Designing a nanobody against a DUF3572 family protein

The target is a DUF3572 family protein from Alphaproteobacteria: MDKDRAEIISINCLSFIAADEKYLAGYLNLTGTDIYQLKKNTENPDEMPSILASVLDYLMQNETYLIEFSEVYEVDPTDIQKARRLFPGADLF

The starting nanobody, numbered sequentially like the target: QVQLQESGGGLVQAGGSLRLSCAASEHISNINALGWFRQAPGKEREFVAAIYTFVSRTYYADSVKGRFTISRDNAKRTQYLQMSSLKPEDTAVYYCAAGRFSSRDPRSARKTYWGQGTQVTVSS

Predicted structure:
């Protein structure tokens, strides 16, 4: 999987979560941050890869959210798993 | 009803520059990206550039990297394509788009709003 596709999938996951108040609140509580800090950190190239990894992990741990995202953005769930491998912490799973 | 209006197209000599603008008539909900596509005569519509709305990341077709820059002004509901170092092969009708971009292929995009297109002609 090329790096740009993996990044686009992950950014779309972030947009998907951010568009629903319940999904966003769950993500922010799990990661211990708020929306302002999250957006600030996406502007930091050192923080962005870890943010994208955590968004994919959040989605993959929630089967209902994963299915909904896959249908809305027309992404094969296996491509989400492939994209995860390009971000920090992939070898721990 | 959402309408996208392009402007800024025209005739320019090779090596020249143009700035395309695309204004939305109203706010568009349920989209994740803004972009530009182009279609030359006898060819399929191809991806040029995109800017993602939540994280402001940009992506470009290889043929335009380093020469084109996409940007946006949310207050004016307008996106821009700055084109520099133009080549005759950049000659096409340029379409702005707003939608849910899951890939670079415009035929796979669903719930996409398209402009009517603006002609860009680069003479040698």
């Amino acid at each position: 999987m090329d790096k740009d596709r993996a990044e686009i999938i992950s950014i779309n996951c972030l947009s998907f979560i951010a568009a629903d108040e319940k999904y966003l609140a769950g993500y922010l509580n799990l990661t211990g941050t708020d929306i302002y800090q999250l957006k600030k950190n996406t502007e930091n190239p050192d923080e962005m890869p870890s943010i994208l990894a955590s968004v994919l992990d959040y989605l993959m741990q929630n089967e209902t959210y994963l299915i909904e995202f896959s249908e809305v953005y027309e992404v094969d769930p296996t491509d989400i798993q492939k994209a995860r491998r390009l971000f920090p912490g992939a070898d721990l799973f | 009803q959402v309408q996208l209006q392009e402007s800024g197209g025209g005739l320019v000599q090779a090596g020249g520059s143009l700035r395309l603008s695309c204004a939305a008539s109203e706010h568009i909900s349920n989209i994740n990206a803004l972009g530009w596509f182009r279609q030359a005569p006898g060819k399929e519509r191809e991806f040029v550039a995109a800017i993602y709305t939540f994280v402001s990341r940009t992506y470009y077709a290889d043929s335009v990297k380093g020469r084109f820059t996409i940007s946006r002004d949310n207050a004016k509901r307008t996106q821009y394509l700055q084109m520099s170092s133009l080549k005759p092969e950049d000659t096409a009708v340029y379409y702005c788009a707003a939608g849910r971009f899951s890939s670079r292929d415009p035929r796979s995009a669903r719930k996409t709003y398209w402009g009517q297109g603006t002609q860009v002609t680069v003479s040698s």

All structures and outcomes here come from computational prediction, not measurement, and may not reflect real binding.

1. Consider Y52F, which is predicted to leave binding about the same. In the binder's CDR2, phenylalanine rests against target Ile8 and Ile11 just as tyrosine does, suggesting that the ring serves this hydrophobic patch without needing a hydroxyl. The starting design is kept.

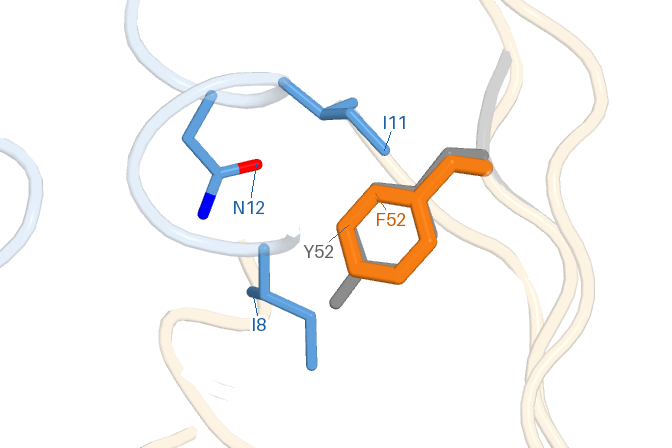
Y52F beside target Ile8, Ile11 and Asn12, with the old side chain gray, the new one orange and target residues blue. Only one of the repeated predictions is pictured each time, with dashes for its possible hydrogen bonds; the text counts only contacts that most of the models share.

2. The candidate D105P/R110N is classed as improving predicted affinity. In CDR3, Pro105 grazes target Glu74 where aspartate had no lasting contact, while Asn110 gives up arginine's salt bridge to that glutamate. Elsewhere, binder Lys65 pairs with target Asp4, and binder Tyr52 reaches target Asn12. Proline may stiffen the loop, but neither change is tested alone. This becomes the best design so far.

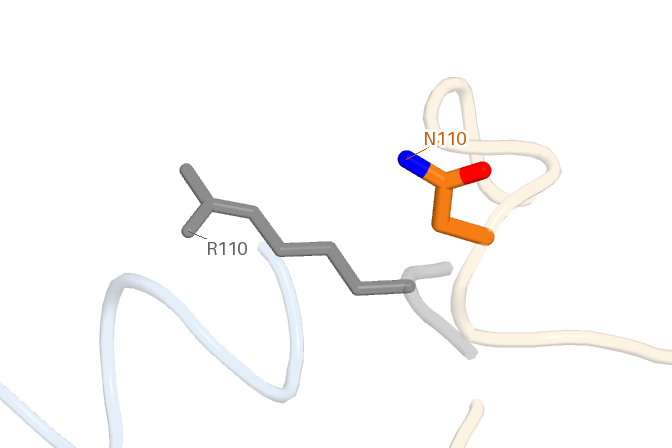
R110N, with the earlier binder laid onto the new pose and no target residue near enough to draw.

3. Against the target, the N32Q variant is predicted to perform far worse than the best design so far. Asn32, in CDR1, hydrogen-bonds to target Asn12, Ser15 and Tyr73; with glutamine, the binder cannot be placed reliably. The same amide on a longer stem probably overshoots these partners. Asn32 stays.

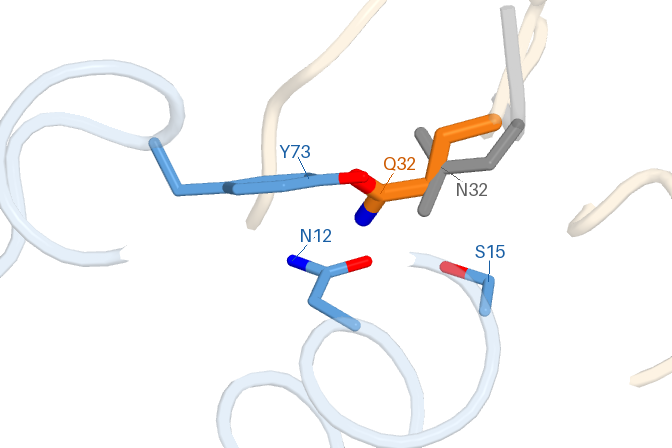
N32Q laid onto the earlier pose, near target Asn12, Ser15 and Tyr73.

4. The Y59F/S102G/R104L variant is expected to bind more strongly than the best design so far. Phe59, in CDR2, still lies along target Asp4, Glu7, Ile8 and Ile11, though tyrosine's hydrogen bond to Glu7 is gone. In CDR3, Gly102 replaces serine's glancing contacts with a backbone hydrogen bond to target Arg5. Arg104 sat beside that same positive residue, whereas Leu104 meets target Ile8. Trading repulsion for hydrophobic contact plausibly helps, although the changes cannot be separated. All three carry forward.

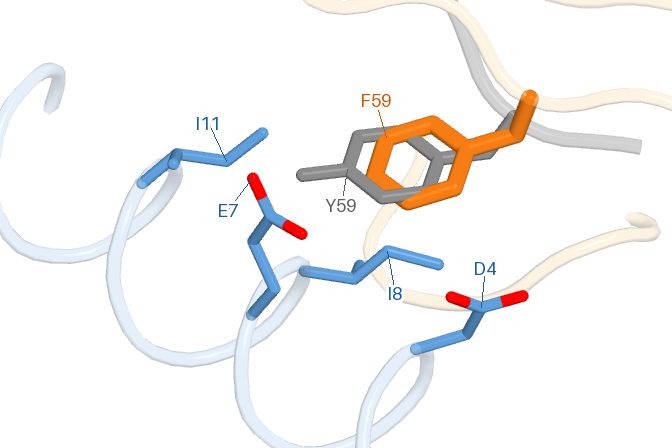
Y59F beside target Asp4, Glu7, Ile8 and Ile11.

5. With R100F, the modelled binder underperforms the best design so far. Arg100, in CDR3, lies against target Val72 and Tyr73, but phenylalanine retains only Tyr73, and binder Asn32 loses its hydrogen bond to that tyrosine. A long, flexible side chain seems to fit this surface better than a ring. Arg100 stays.

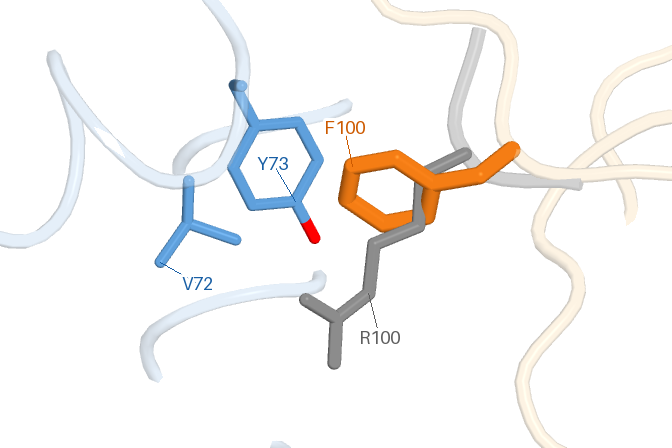
R100F beside target Val72 and Tyr73.

6. The F54E/F59V/A109N variant, modelled with the target, appears to be a far weaker binder, with no dependable placement. It removes the CDR2 ring that covers target Leu14, Ala18 and Lys39 and shrinks the one along Ile8 and Ile11. Binder Ala109 has no lasting contact to lose. Reduced hydrophobic coverage may be the cause, but no single change can be blamed, and none is kept.

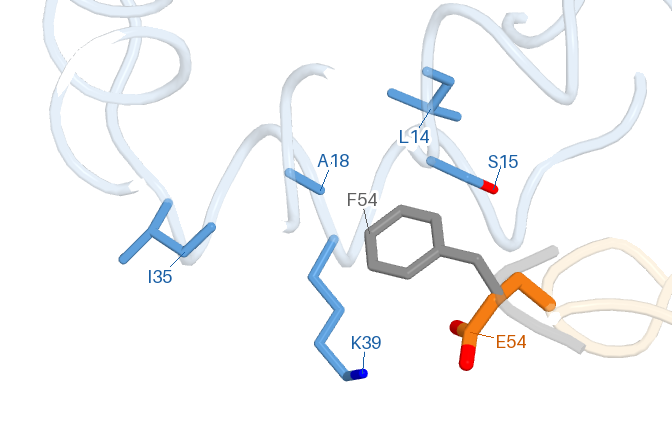
F54E among target Leu14, Ser15, Ala18, Ile35 and Lys39.

7. Consider R107F, which greatly weakens predicted binding. Arg107, in CDR3, leans on target Glu74 and hydrogen-bonds to its backbone. A phenyl ring offers neither a donor nor a positive charge to this acidic spot, which may explain why no credible complex emerges. Arg107 stays.

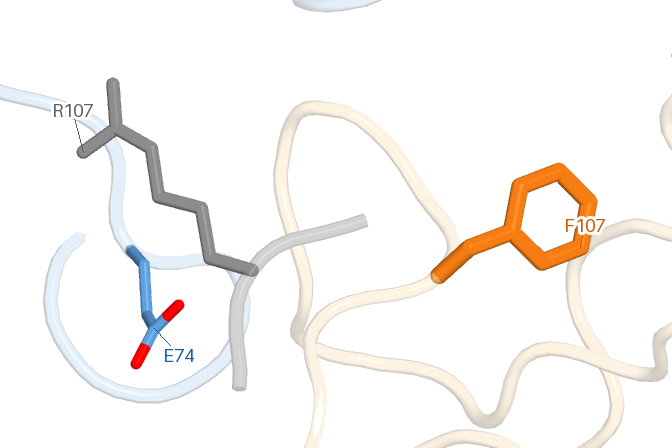
R107F laid onto the earlier pose, near target Glu74.

8. For Y52W/G102L/S108K, the prediction is sharply reduced affinity, and the binder's position becomes uncertain. Binder Tyr52 fits against target Ile8, Ile11 and Asn12, Gly102 bonds through its backbone to target Arg5, and Ser108 only brushes target Glu74. Each replacement is bulkier, so crowding is plausible, though its source is unresolved. The candidate is dropped.

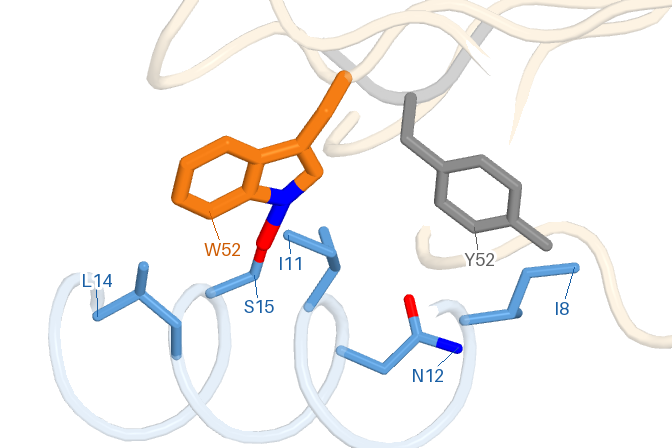
Y52W among target Ile8, Ile11, Asn12, Leu14 and Ser15.

9. Against the target, Y52H/F54H/N110H is computed to fare far worse than the best design so far. No trustworthy arrangement is found. Binder Asn110 has no regular partner, but histidines at 52 and 54 bring smaller, more polar rings to the surface around target Ile8, Ile11 and Leu14, perhaps a poor match. All three changes are discarded.

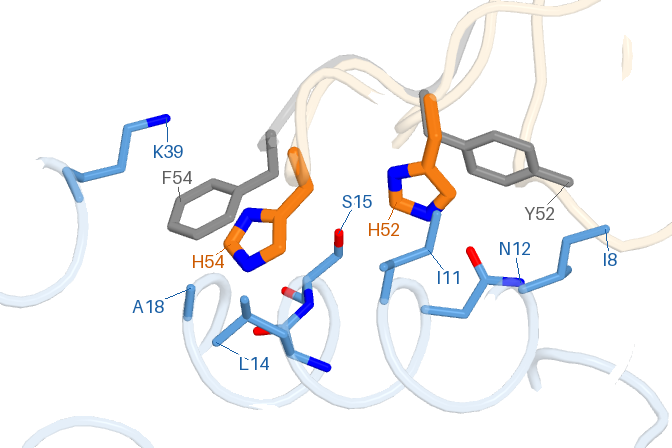
Y52H and F54H laid onto the earlier pose, near target Ile8, Ile11, Asn12, Leu14, Ala18 and Lys39.

10. The G102R variant is expected to bind far more weakly than the best design so far. Arginine gains a salt bridge to target Glu74, a hydrogen bond to the Val72 backbone and contact with Tyr73. Yet glycine's bond to target Arg5 disappears, as does binder Arg107's bond to the Glu74 backbone. Together with the leucine in candidate 8, this suggests that position 102 needs a small residue. Gly102 stays.

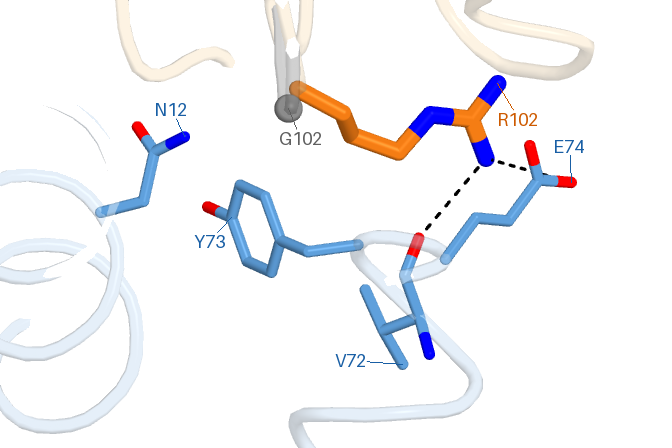
G102R beside target Asn12, Val72, Tyr73 and Glu74.

11. With R57G, predicted binding falls far below that of the best design so far. Arg57, in CDR2, forms a salt bridge with target Glu7, and the glycine variant has no convincing bound position. The charge pair probably anchors the loop, though glycine may also loosen the backbone. Arg57 stays.

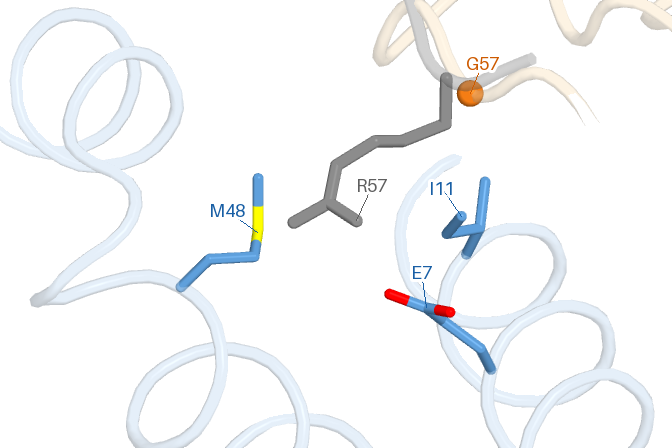
R57G near target Glu7, Ile11 and Met48.

12. Modelled in complex, the Y52H/F54Y variant looks like a far weaker binder and cannot be positioned with confidence. Position 54 stays aromatic where it faces target Leu14 and Ala18, while histidine again replaces the tyrosine on target Ile8 and Ile11. Y52H, shared with candidate 9, is the natural suspect, but it is never isolated. Neither change is kept.

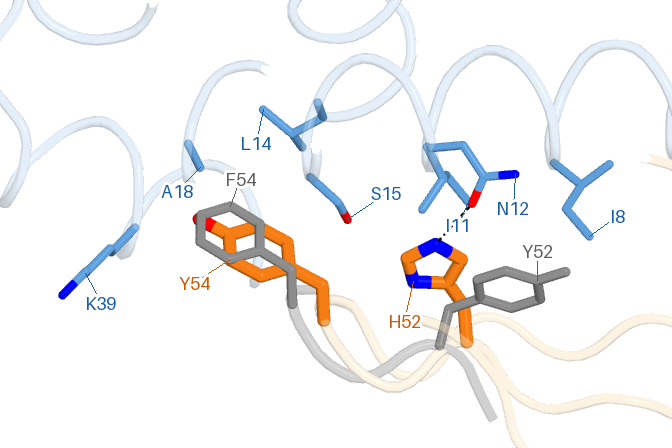
Y52H and F54Y near target Ile8, Ile11, Asn12, Leu14, Ala18 and Lys39.

13. Consider R57N/R100Y/R107Y, which makes predicted binding much worse. Binder Asn57 touches target Ile11 but loses the Glu7 salt bridge, and Tyr107 lets go of target Glu74. The binder settles differently, with Tyr100 against target Phe16, Ala19 and Val72, and its Asn32 no longer bonded to target Asn12. This agrees with the earlier single replacements of these arginines, and all three are retained.

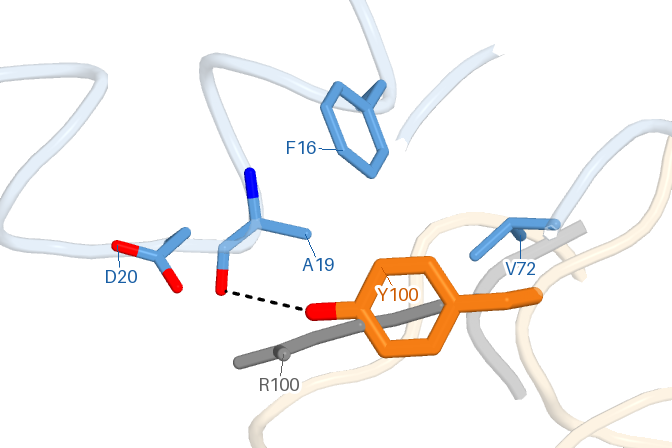
R100Y near target Phe16, Ala19, Asp20 and Val72, with the earlier binder laid onto the new pose.

14. F54E alone is classed as roughly neutral for predicted affinity. Glutamate keeps contact with target Leu14 but loses Ala18 and Lys39. Binder Asn32 and Arg57 newly touch target Ser15 and Ile11, respectively, perhaps compensating. The ring thus seems dispensable, so the outcome of candidate 6 more likely reflects F59V, A109N or the combination. Phe54 stays.

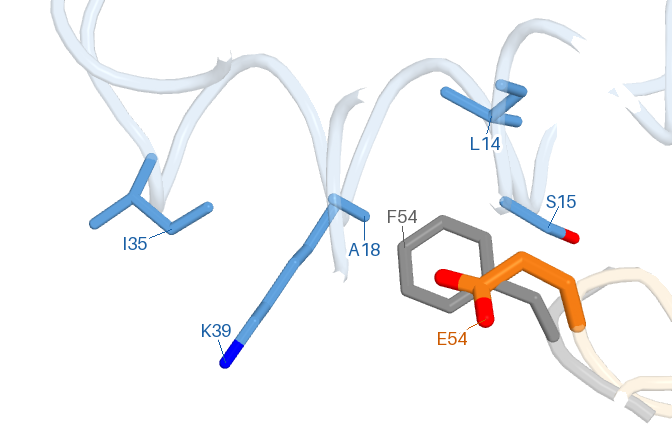
F54E among target Leu14, Ser15, Ala18, Ile35 and Lys39.

15. Against the target, S103Y is predicted to perform better than the best design so far. In CDR3, serine only skims target Arg5, whereas tyrosine nestles against Arg5, Ile9, Val75 and Asp79 and hydrogen-bonds to Asp79 and the Asp76 backbone. Binder Gly102 also gains a backbone bond to target Asn12. A ring with a polar tip appears well suited to this partly hydrophobic, partly charged site. The change carries forward.

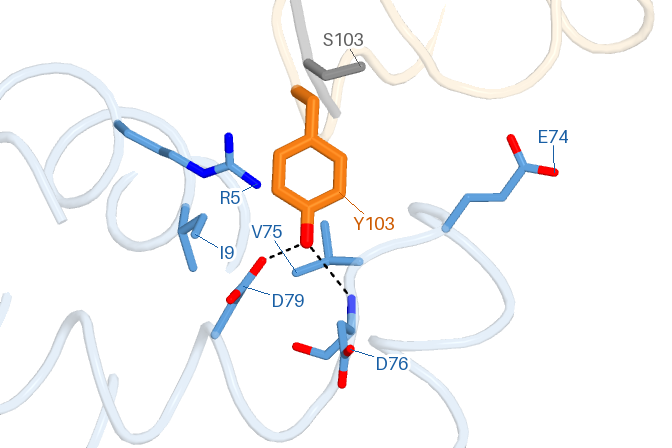
S103Y among target Arg5, Ile9, Glu74, Val75, Asp76 and Asp79.

16. The V55I/F59Y/L104S variant is expected to bind more weakly than the best design so far. In CDR2, Ile55 adds target Leu14 to valine's contacts with Ile11, Thr42 and Met48, and Tyr59 restores the hydrogen bond to target Glu7. However, binder Ser104 leaves target Ile8, and Tyr103 loses its hold on target Val75 and Asp76. The losses in CDR3 may outweigh the gains, so the candidate is set aside.

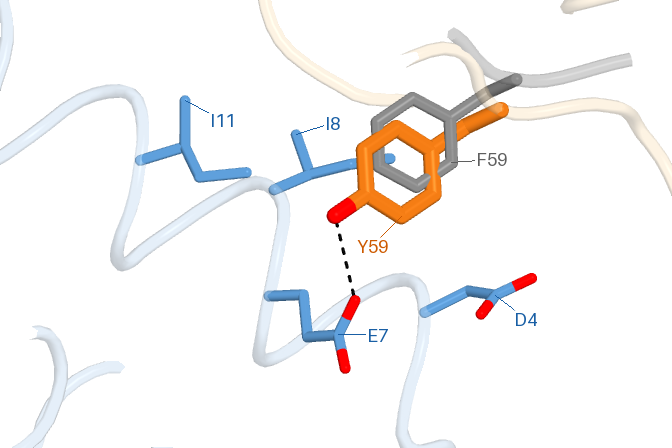
F59Y beside target Asp4, Glu7, Ile8 and Ile11.

The best design overall is candidate 15, which carries Y59F/S102G/S103Y/R104L/D105P/R110N and is predicted to bind far better than the start, with a confidently modelled interface: QVQLQESGGGLVQAGGSLRLSCAASEHISNINALGWFRQAPGKEREFVAAIYTFVSRTFYADSVKGRFTISRDNAKRTQYLQMSSLKPEDTAVYYCAAGRFGYLPPRSANKTYWGQGTQVTVSS

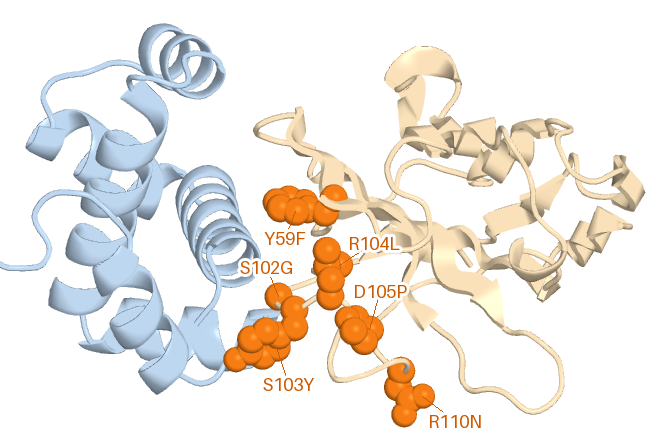
The final complex, with the target pale blue, the binder pale orange and side chains that differ from the start as orange spheres.

The predictions favor hydrophobic cover around target Ile8 and Ile11, supplied by tyrosine or phenylalanine at binder position 52, Val55, Phe59 and Leu104. They also favor Tyr103 reaching toward target Ile9 and Asp79, the only single change that improves the design. Around these contacts, they favor the short amide of Asn32 at target Asn12, and arginines at 57, 100 and 107, facing target Glu7, Tyr73 and Glu74, respectively. Position 54 is more forgiving, at least of glutamate.

The predictions argue against lengthening residue 32, placing bulk at 102, and replacing those arginines. Less certainly, because the changes come in groups, they disfavor histidine or tryptophan at 52, valine at 59, and either serine or a positive charge at 104, near target Arg5. An added salt bridge or hydrogen bond is no assurance of better predicted binding when neighboring contacts are lost.